Interviewer: How does an antibody grip a patch of helices and loops where a few greasy side chains lie among many charged and polar ones? That is the problem posed by this site on a DNA-binding helix-turn-helix protein from Erysipelotrichales.

The target sequence is: MESNKSTRIRPIPYDKEDKELLKEMGKKINRLRVEKNLTQNELANMAGVHKNFICIIENGVQNPSLLSLYHIIRVLDTSLYEFFGGIYGK

The starting antibody Fv is: VH: QVHLVQSGAEVKKPGASVKVSCKASGYTSTNTMMHWVRQAPGQRLEWMGWIFLRYSVTRYSQKFQDRVTITRDTSASTAYMELSSLRSEDTAVYYCALNGLRFGSGDGQIWGQGTMVTVSS VL: DIVMTQSPDSLAVSLGERATINCKSSQNLLNKNIRKNRLAWYQQKPGQPPKLLFYWGSNRASGVPDRFSGSGSGTDFTLTISSLQAEDVAVYYCHQAYSRQMTFGGGTKVEIK

Folding the sequences together gives this model.
Amino acid sequence: MESNKSTRIRPIPYDKEDKELLKEMGKKINRLRVEKNLTQNELANMAGVHKNFICIIENGVQNPSLLSLYHIIRVLDTSLYEFFGGIYGK
Amino acid sequence: QVHLVQSGAEVKKPGASVKVSCKASGYTSTNTMMHWVRQAPGQRLEWMGWIFLRYSVTRYSQKFQDRVTITRDTSASTAYMELSSLRSEDTAVYYCALNGLRFGSGDGQIWGQGTMVTVSS
Amino acid sequence: DIVMTQSPDSLAVSLGERATINCKSSQNLLNKNIRKNRLAWYQQKPGQPPKLLFYWGSNRASGVPDRFSGSGSGTDFTLTISSLQAEDVAVYYCHQAYSRQMTFGGGTKVEIK
């Protein structure tokens, strides 16, 4: 008897660790933005991204592209190294 | 080290405009905000607005929004504050400042030397 | 706009004595998301631009002497100079950045008695 291959294809876009990462990234972006006293719209314009993109990212709903994240965090006066160091290094 | 050097003192008549420049010398990132703050003689400081140097994103004080325009040159090394329809109560020292809000870098706040604008009839 | 009220308007203090400056805001300055009061203190000496002393109420800016302290929360804030020195003669301003329309207090002039 030939072994059955799985016929289930499950698009699981984000597992638990993925969702936690997106939430922590969003919290950190929110915190940094509020520290600089910027509206979400102001940050979006300063980073060259769409109006509602900051809101979506801060709520941990969407996985941003690397360049979109980079453009946002450089407005917030941080680097990719510094930004992620706090998330992973505790 | 970054220094902010402002244009010289000006004497203006009521109804005129004034344009104060603020030039950053030394290294500075264009991913920063420059604030404009004024102080009439013996009076409190008044925030006028800021500009984000990279993309010219601005926020203005509601008190000044009808008369103030904050701009920068194409290199973003120089910012300008223009105040129109001048009145005698606009007599003040006008300051530019980088990092007017505390950012978490080691650079701290940097202020220009101030520009005295006198409005007299 | 958020009104910032300082008291006293002027203060004469003997060298080495304590100077206390109060600032009251018309609205609560505590940002609950970051758990920080959006209140700063500035020192301004004659003919000079302002110098930042404290941000977020009590966080010391670089180079500010230990005799200065910032305290308070919400609507009531205090700047204290524990032992006044001659170089501390200045006008002191509180500043709120809680609203997008930033405002300053009226200032407190500190002099040697």

Designer: It has to cover the greasy spots while giving nearby polar groups partners. However believable, these structures and binding effects are computed, not measured. HC and LC mark the antibody's heavy and light chains, each numbered sequentially; residues without either label belong to the target.

Interviewer: Consider HC F52N with HC Y55I. Both original rings rest on the target's Met46, and HC Phe52 also meets Val75. Does this raise, lower or preserve binding?

Designer: It lowers predicted binding, so the start remains our working design. The mutant has no reliable pose, but removing both rings may leave the methionine poorly covered.

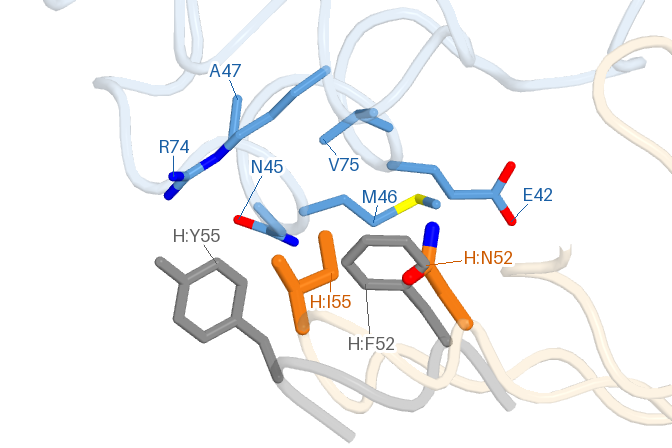
HC F52N and HC Y55I are overlaid on the earlier pose near Met46 and Val75, with old side chains gray, new ones orange and target residues blue. Only one of the repeated predictions is pictured each time, with dashes for its possible hydrogen bonds; the text counts only contacts that most of the models share.

Interviewer: HC F52E replaces that same phenylalanine, while LC A97S changes a residue whose backbone hydrogen-bonds to Asn37. Is binding tighter or looser?

Designer: Looser, by prediction. The new contacts are uncertain, though a carboxylate would plausibly be costly to bury against Met46 and Val75.

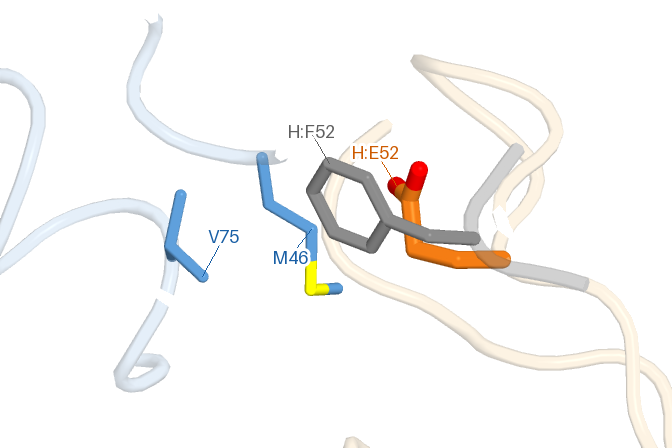
HC F52E is shown with the target's Met46 and Val75.

Interviewer: Would HC F52L with LC R100I, whose original arginine lies against Thr39, outcompete the working design?

Designer: No, it is expected to lose, and its placement is unresolved. Greasiness alone may not replace a flat ring, but the lost arginine could also matter.

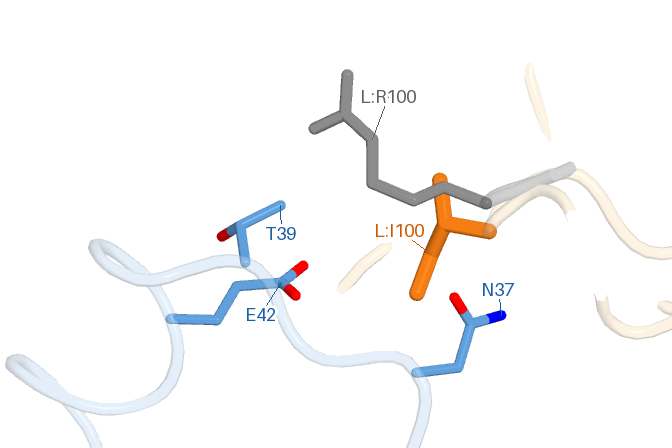
LC R100I is overlaid on the earlier pose beside Asn37, Thr39 and Glu42.

Interviewer: HC S105A and LC N33E change residues with no steady target contact. Are they predicted to strengthen or weaken binding?

Designer: To strengthen it, and both enter the working design. LC Glu33 now leans on Val34, perhaps extending the interface with its methylene groups. Meanwhile, HC Phe103 eases off Lys36, and HC Arg102 comes near that like charge. Neither mutation can be credited alone.

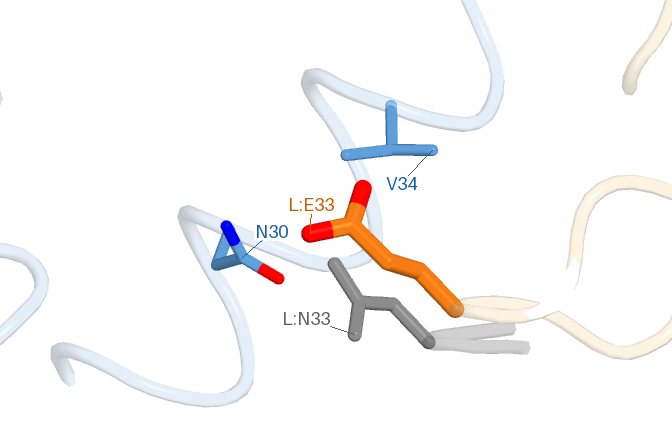
LC N33E is shown with Asn30 and Val34.

Interviewer: HC Trp50 covers Leu38 and Glu42, while LC Ser99 grazes Asn37. I'm curious whether HC W50Y with LC S99H holds the target more firmly.

Designer: Less firmly, in the predictions. No dependable structure emerges, but tyrosine may cover less than the broad indole, or histidine may crowd the target's loop.

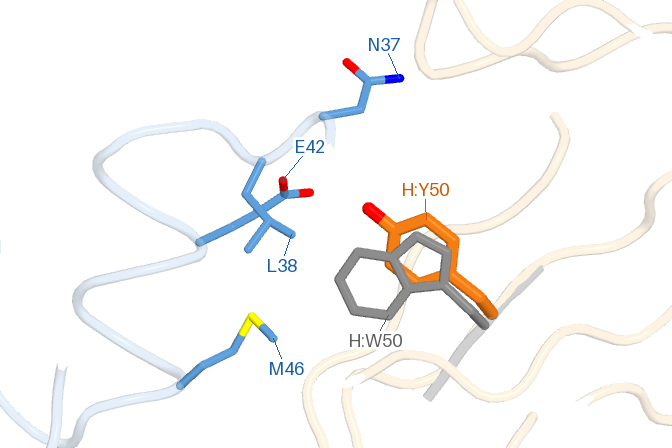
HC W50Y is overlaid on the earlier pose near Leu38, Glu42 and Met46.

Interviewer: Take LC A97Y and LC Y98P. The alanine's backbone bonds to Asn37, which the old tyrosine only brushes. What happens to binding?

Designer: Computed binding drops. The geometry is unclear, though added bulk and proline's constrained backbone could each displace that hydrogen bond.

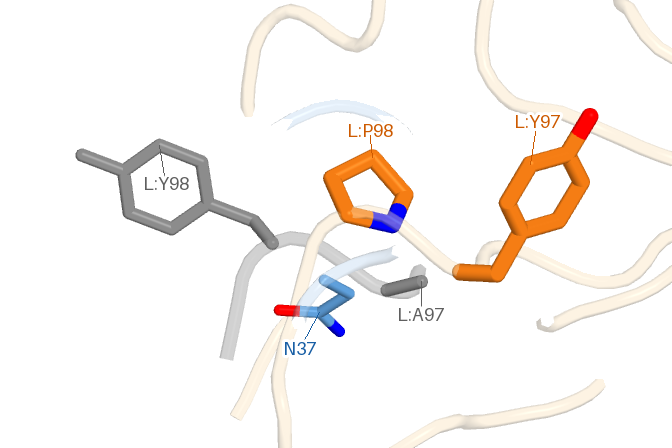
LC A97Y and LC Y98P are shown with Asn37.

Interviewer: HC Asn31 sits against Arg74, and HC Phe52 against Met46 and Val75. Does HC N31E with HC F52V bind more tightly or more loosely?

Designer: Much more loosely, the prediction says. Glutamate near arginine sounds attractive, but no trustworthy pose supports a salt bridge, and valine may be too short to replace the ring.

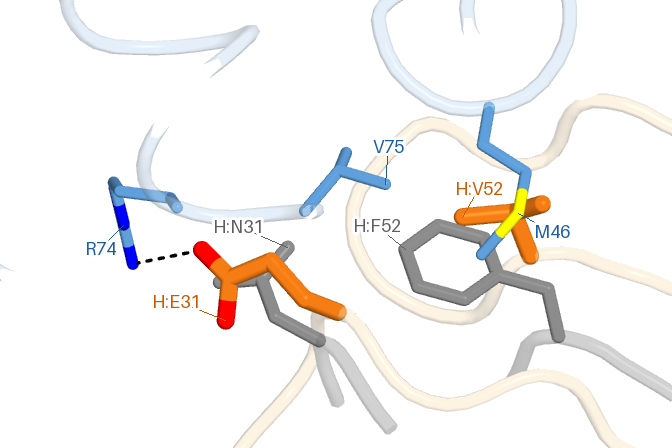
HC N31E and HC F52V are shown with Met46, Arg74 and Val75.

Interviewer: Would HC F52K with HC F103L outcompete the working design? The second phenylalanine now only skims Glu35 and Lys36.

Designer: No, it is predicted to lose badly. I can't place the new side chains, but I suspect lysine's charge suits the Met46 and Val75 patch poorly.

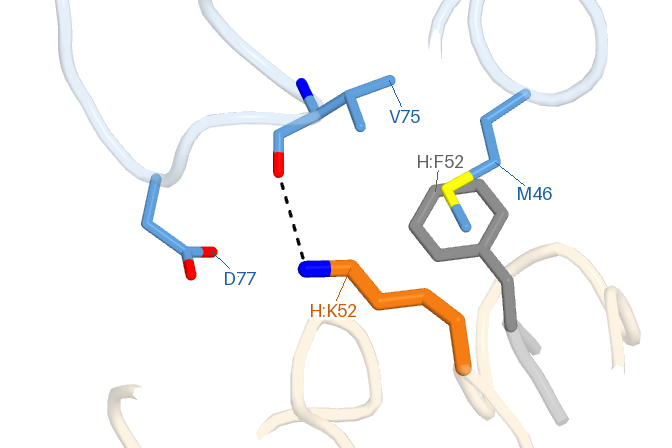
HC F52K is shown with Met46, Val75 and Asp77.

Interviewer: Suppose HC F103L comes with LC S99E instead, replacing the serine that grazes Asn37. Stronger or weaker?

Designer: Neither; predicted binding stays about the same, and the working design stands. Both new residues remain marginal contacts, and LC Arg100 gains a salt bridge to Glu42 without evident net benefit. This suggests that lysine is the previous mutant's main problem.

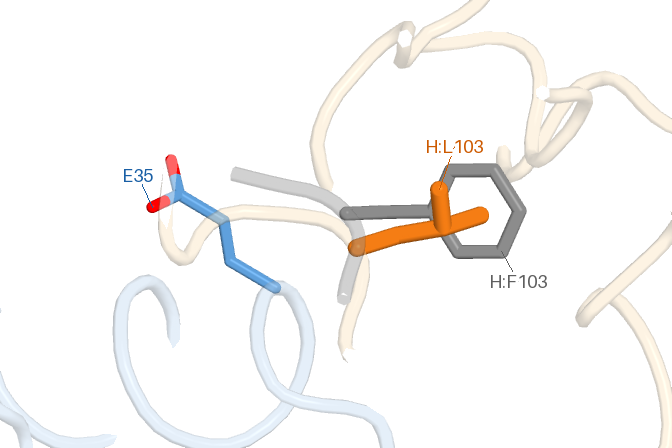
HC F103L is shown with Glu35.

Interviewer: HC Met33 touches Met46, HC Asp107 has no steady partner, and LC Arg100 meets Thr39. Do HC M33N, HC D107G and LC R100N together give a firmer hold?

Designer: A weaker one is predicted, with no settled pose. The shorter asparagines may give up packing, and glycine may loosen the third HC loop, but I can't separate those effects.

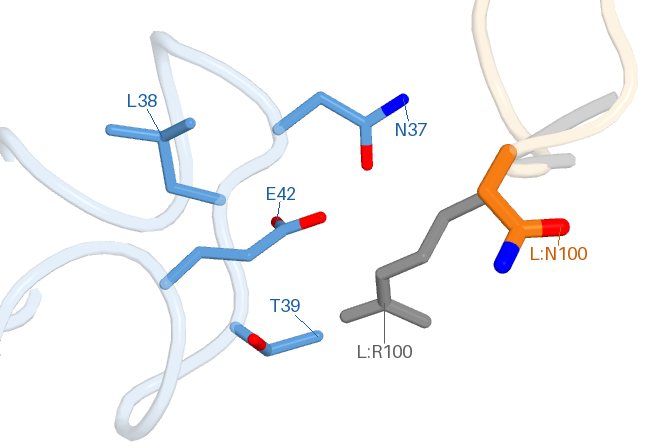
LC R100N is overlaid on the earlier pose near Thr39 and Glu42.

Interviewer: Consider LC I34H with LC Y98F. The isoleucine lies on Val34 and Glu35, and the tyrosine brushes Asn37. Does binding rise, fall or hold?

Designer: It is computed to fall. The arrangement is uncertain, but a polar ring may fit that helix surface less well than a branched hydrocarbon.

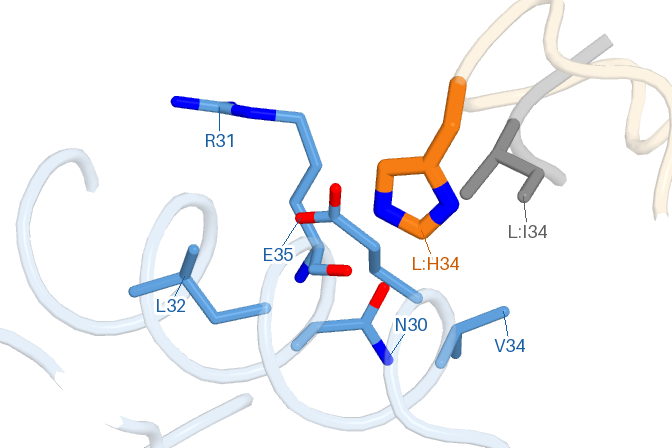
LC I34H is shown with Arg31, Val34 and Glu35.

Interviewer: HC Arg59 bonds to the Asn37 backbone and forms a salt bridge with Glu42, while LC Glu33 rests on Val34. Is HC R59H with LC E33Y tighter or looser?

Designer: Looser, as modelled, and without contacts I can trust. Histidine lacks arginine's reach and dependable charge, so it probably can't serve both partners. The tyrosine may contribute too.

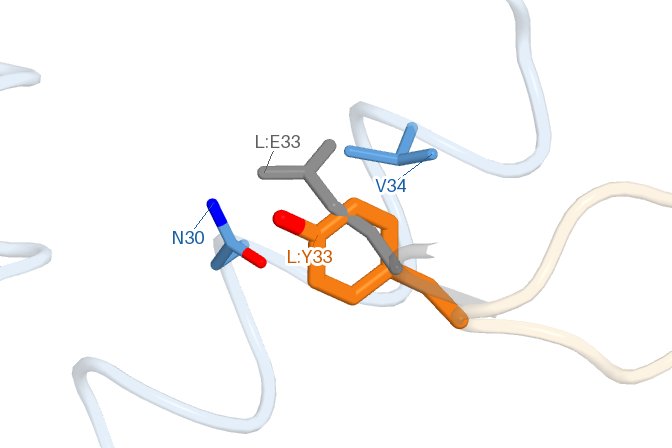
LC E33Y is shown with Asn30 and Val34.

Interviewer: HC Tyr55 covers Met46 and Ala47, and LC Ile34 covers Val34 and Glu35. Would HC Y55D with LC I34P outcompete the working design?

Designer: No, it is expected to fall far behind. No clear pose explains why, but aspartate trades a broad packing surface for a charge, and proline could distort the first LC loop.

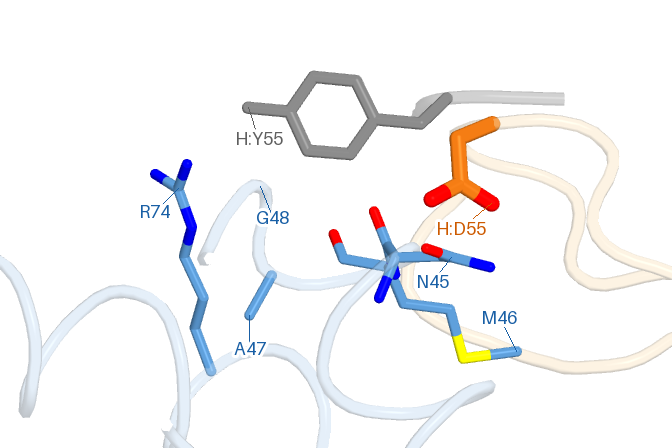
HC Y55D is shown with Met46, Ala47 and Arg74.

Interviewer: HC F52W, HC R59Y and LC I34M alter the ring on Met46, the bridge to Glu42 and the packing on Val34. Do they strengthen or weaken binding?

Designer: They are predicted to weaken it greatly, leaving the pose undetermined. Tryptophan may be too large here, and tyrosine cannot keep a salt bridge, though any of the three could be responsible.

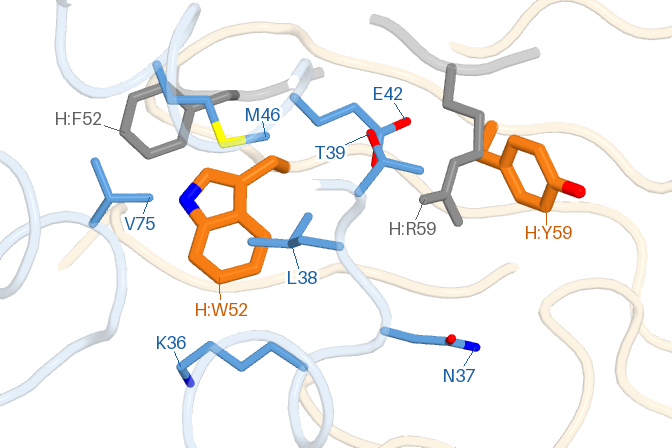
HC F52W and HC R59Y are shown with Asn37, Glu42, Met46 and Val75.

Interviewer: HC Val57 nestles against Asn45 and Met46. HC Arg102 lies near Lys36 and pairs with Asp77. I wonder whether HC V57I with HC R102T holds more firmly.

Designer: Far less firmly, by prediction, with no credible placement. Losing the salt bridge may outweigh any relief from repulsion, or isoleucine's extra carbon may crowd the helix.

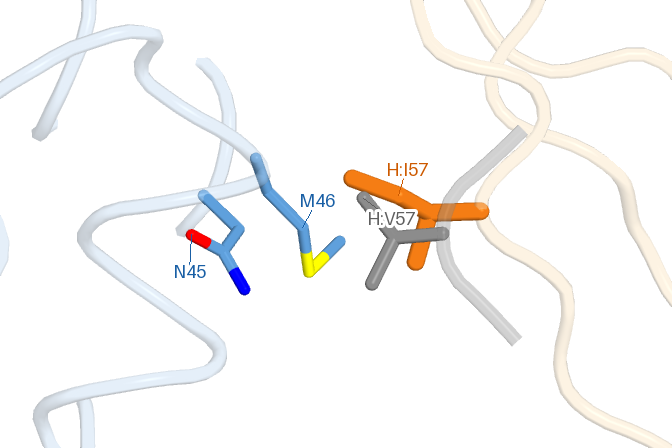
HC V57I is shown with Asn45 and Met46.

Interviewer: Consider HC F52H with LC A97S, changing the ring on Met46 and Val75 and the residue whose backbone bonds to Asn37. Does that raise, lower or preserve binding?

Designer: It raises predicted binding greatly, and both mutations join the working design. HC His52 stays on Met46, LC Ser97 keeps the backbone bond, and HC Tyr55 now reaches Val75. HC Asn31 trades packing on Arg74 for a hydrogen bond to Asp77, HC Met33 leaves Met46, and HC Arg102 is no longer close to Lys36.

Since LC A97S also appears in the losing HC F52E mutant, serine alone seems an unlikely explanation. A compact, flat ring may let its neighbors settle better, although histidine is never tried by itself.

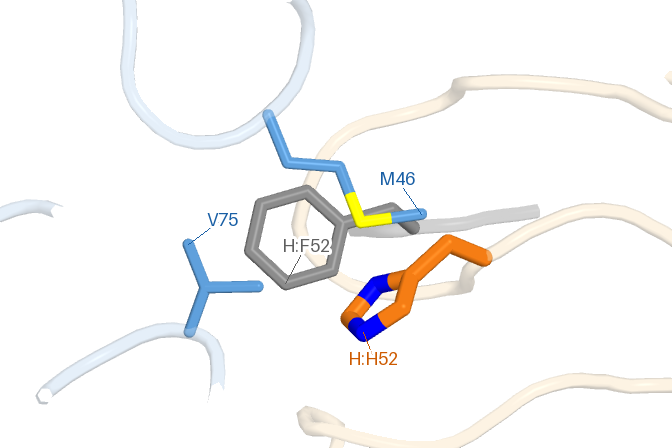
HC F52H is shown with Met46 and Val75.

Interviewer: What about HC S56G, HC L101K and LC G57A? The leucine just reaches Lys36, and the others have no steady contact. Tighter or looser?

Designer: Tighter, in the predictions, so all three are kept. HC Lys101 still only grazes Lys36, and the other two gain no lasting contact, so direct contacts don't explain it. HC Arg54 is no longer close to Arg74, which may ease repulsion.

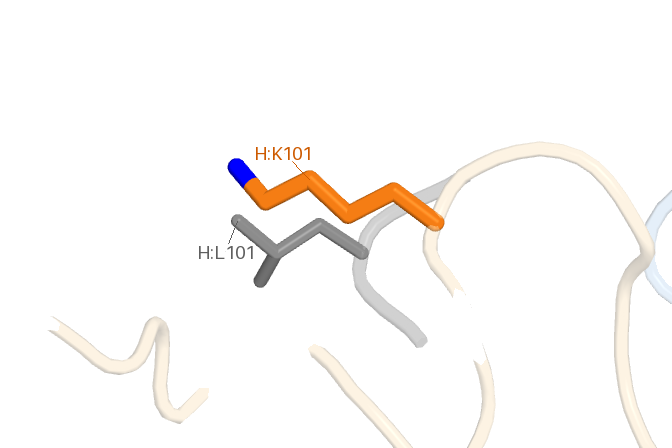
HC L101K is shown with no target residue near enough to draw.

Interviewer: Which design is best overall?

Designer: That one, with predicted binding far better than the start's. It carries HC F52H, HC S56G, HC L101K and HC S105A, plus LC N33E, LC G57A and LC A97S.

Its sequence is: VH: QVHLVQSGAEVKKPGASVKVSCKASGYTSTNTMMHWVRQAPGQRLEWMGWIHLRYGVTRYSQKFQDRVTITRDTSASTAYMELSSLRSEDTAVYYCALNGKRFGAGDGQIWGQGTMVTVSS VL: DIVMTQSPDSLAVSLGERATINCKSSQNLLNKEIRKNRLAWYQQKPGQPPKLLFYWASNRASGVPDRFSGSGSGTDFTLTISSLQAEDVAVYYCHQSYSRQMTFGGGTKVEIK

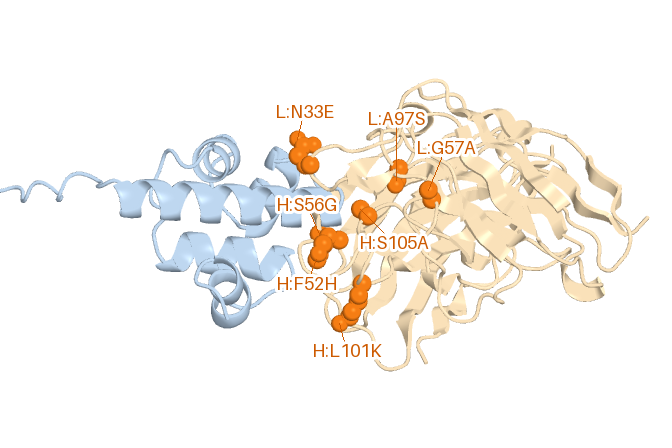
The whole final complex is shown with the target pale blue, the binder pale orange and side chains that differ from the start as orange spheres.

Interviewer: So what does this target want from a binder?

Designer: The predictions favor surrounding Met46 with the rings of HC Trp50, HC His52 and HC Tyr55, plus the small, branched HC Val57. They favor a long positive side chain, HC Arg59, for Glu42 and the Asn37 backbone, and a small amide, HC Asn31, for Asp77 and the Arg74 backbone.

In the final model, Asn37 also bonds to the backbones of LC Ser97 and HC Ala105, the latter bonding to the Lys36 backbone too. Val34 takes packing from LC Glu33 and LC Ile34 and a backbone hydrogen bond from LC Arg38, while LC Arg100 lies along Thr39.

Because the mutations come in groups, individual warnings are tentative. Still, the predictions favor avoiding ringless or oversized residues at HC position 52, replacement of the other rings around Met46, prolines in the contacting LC loops, and loss of the arginines that pair with the target's acids.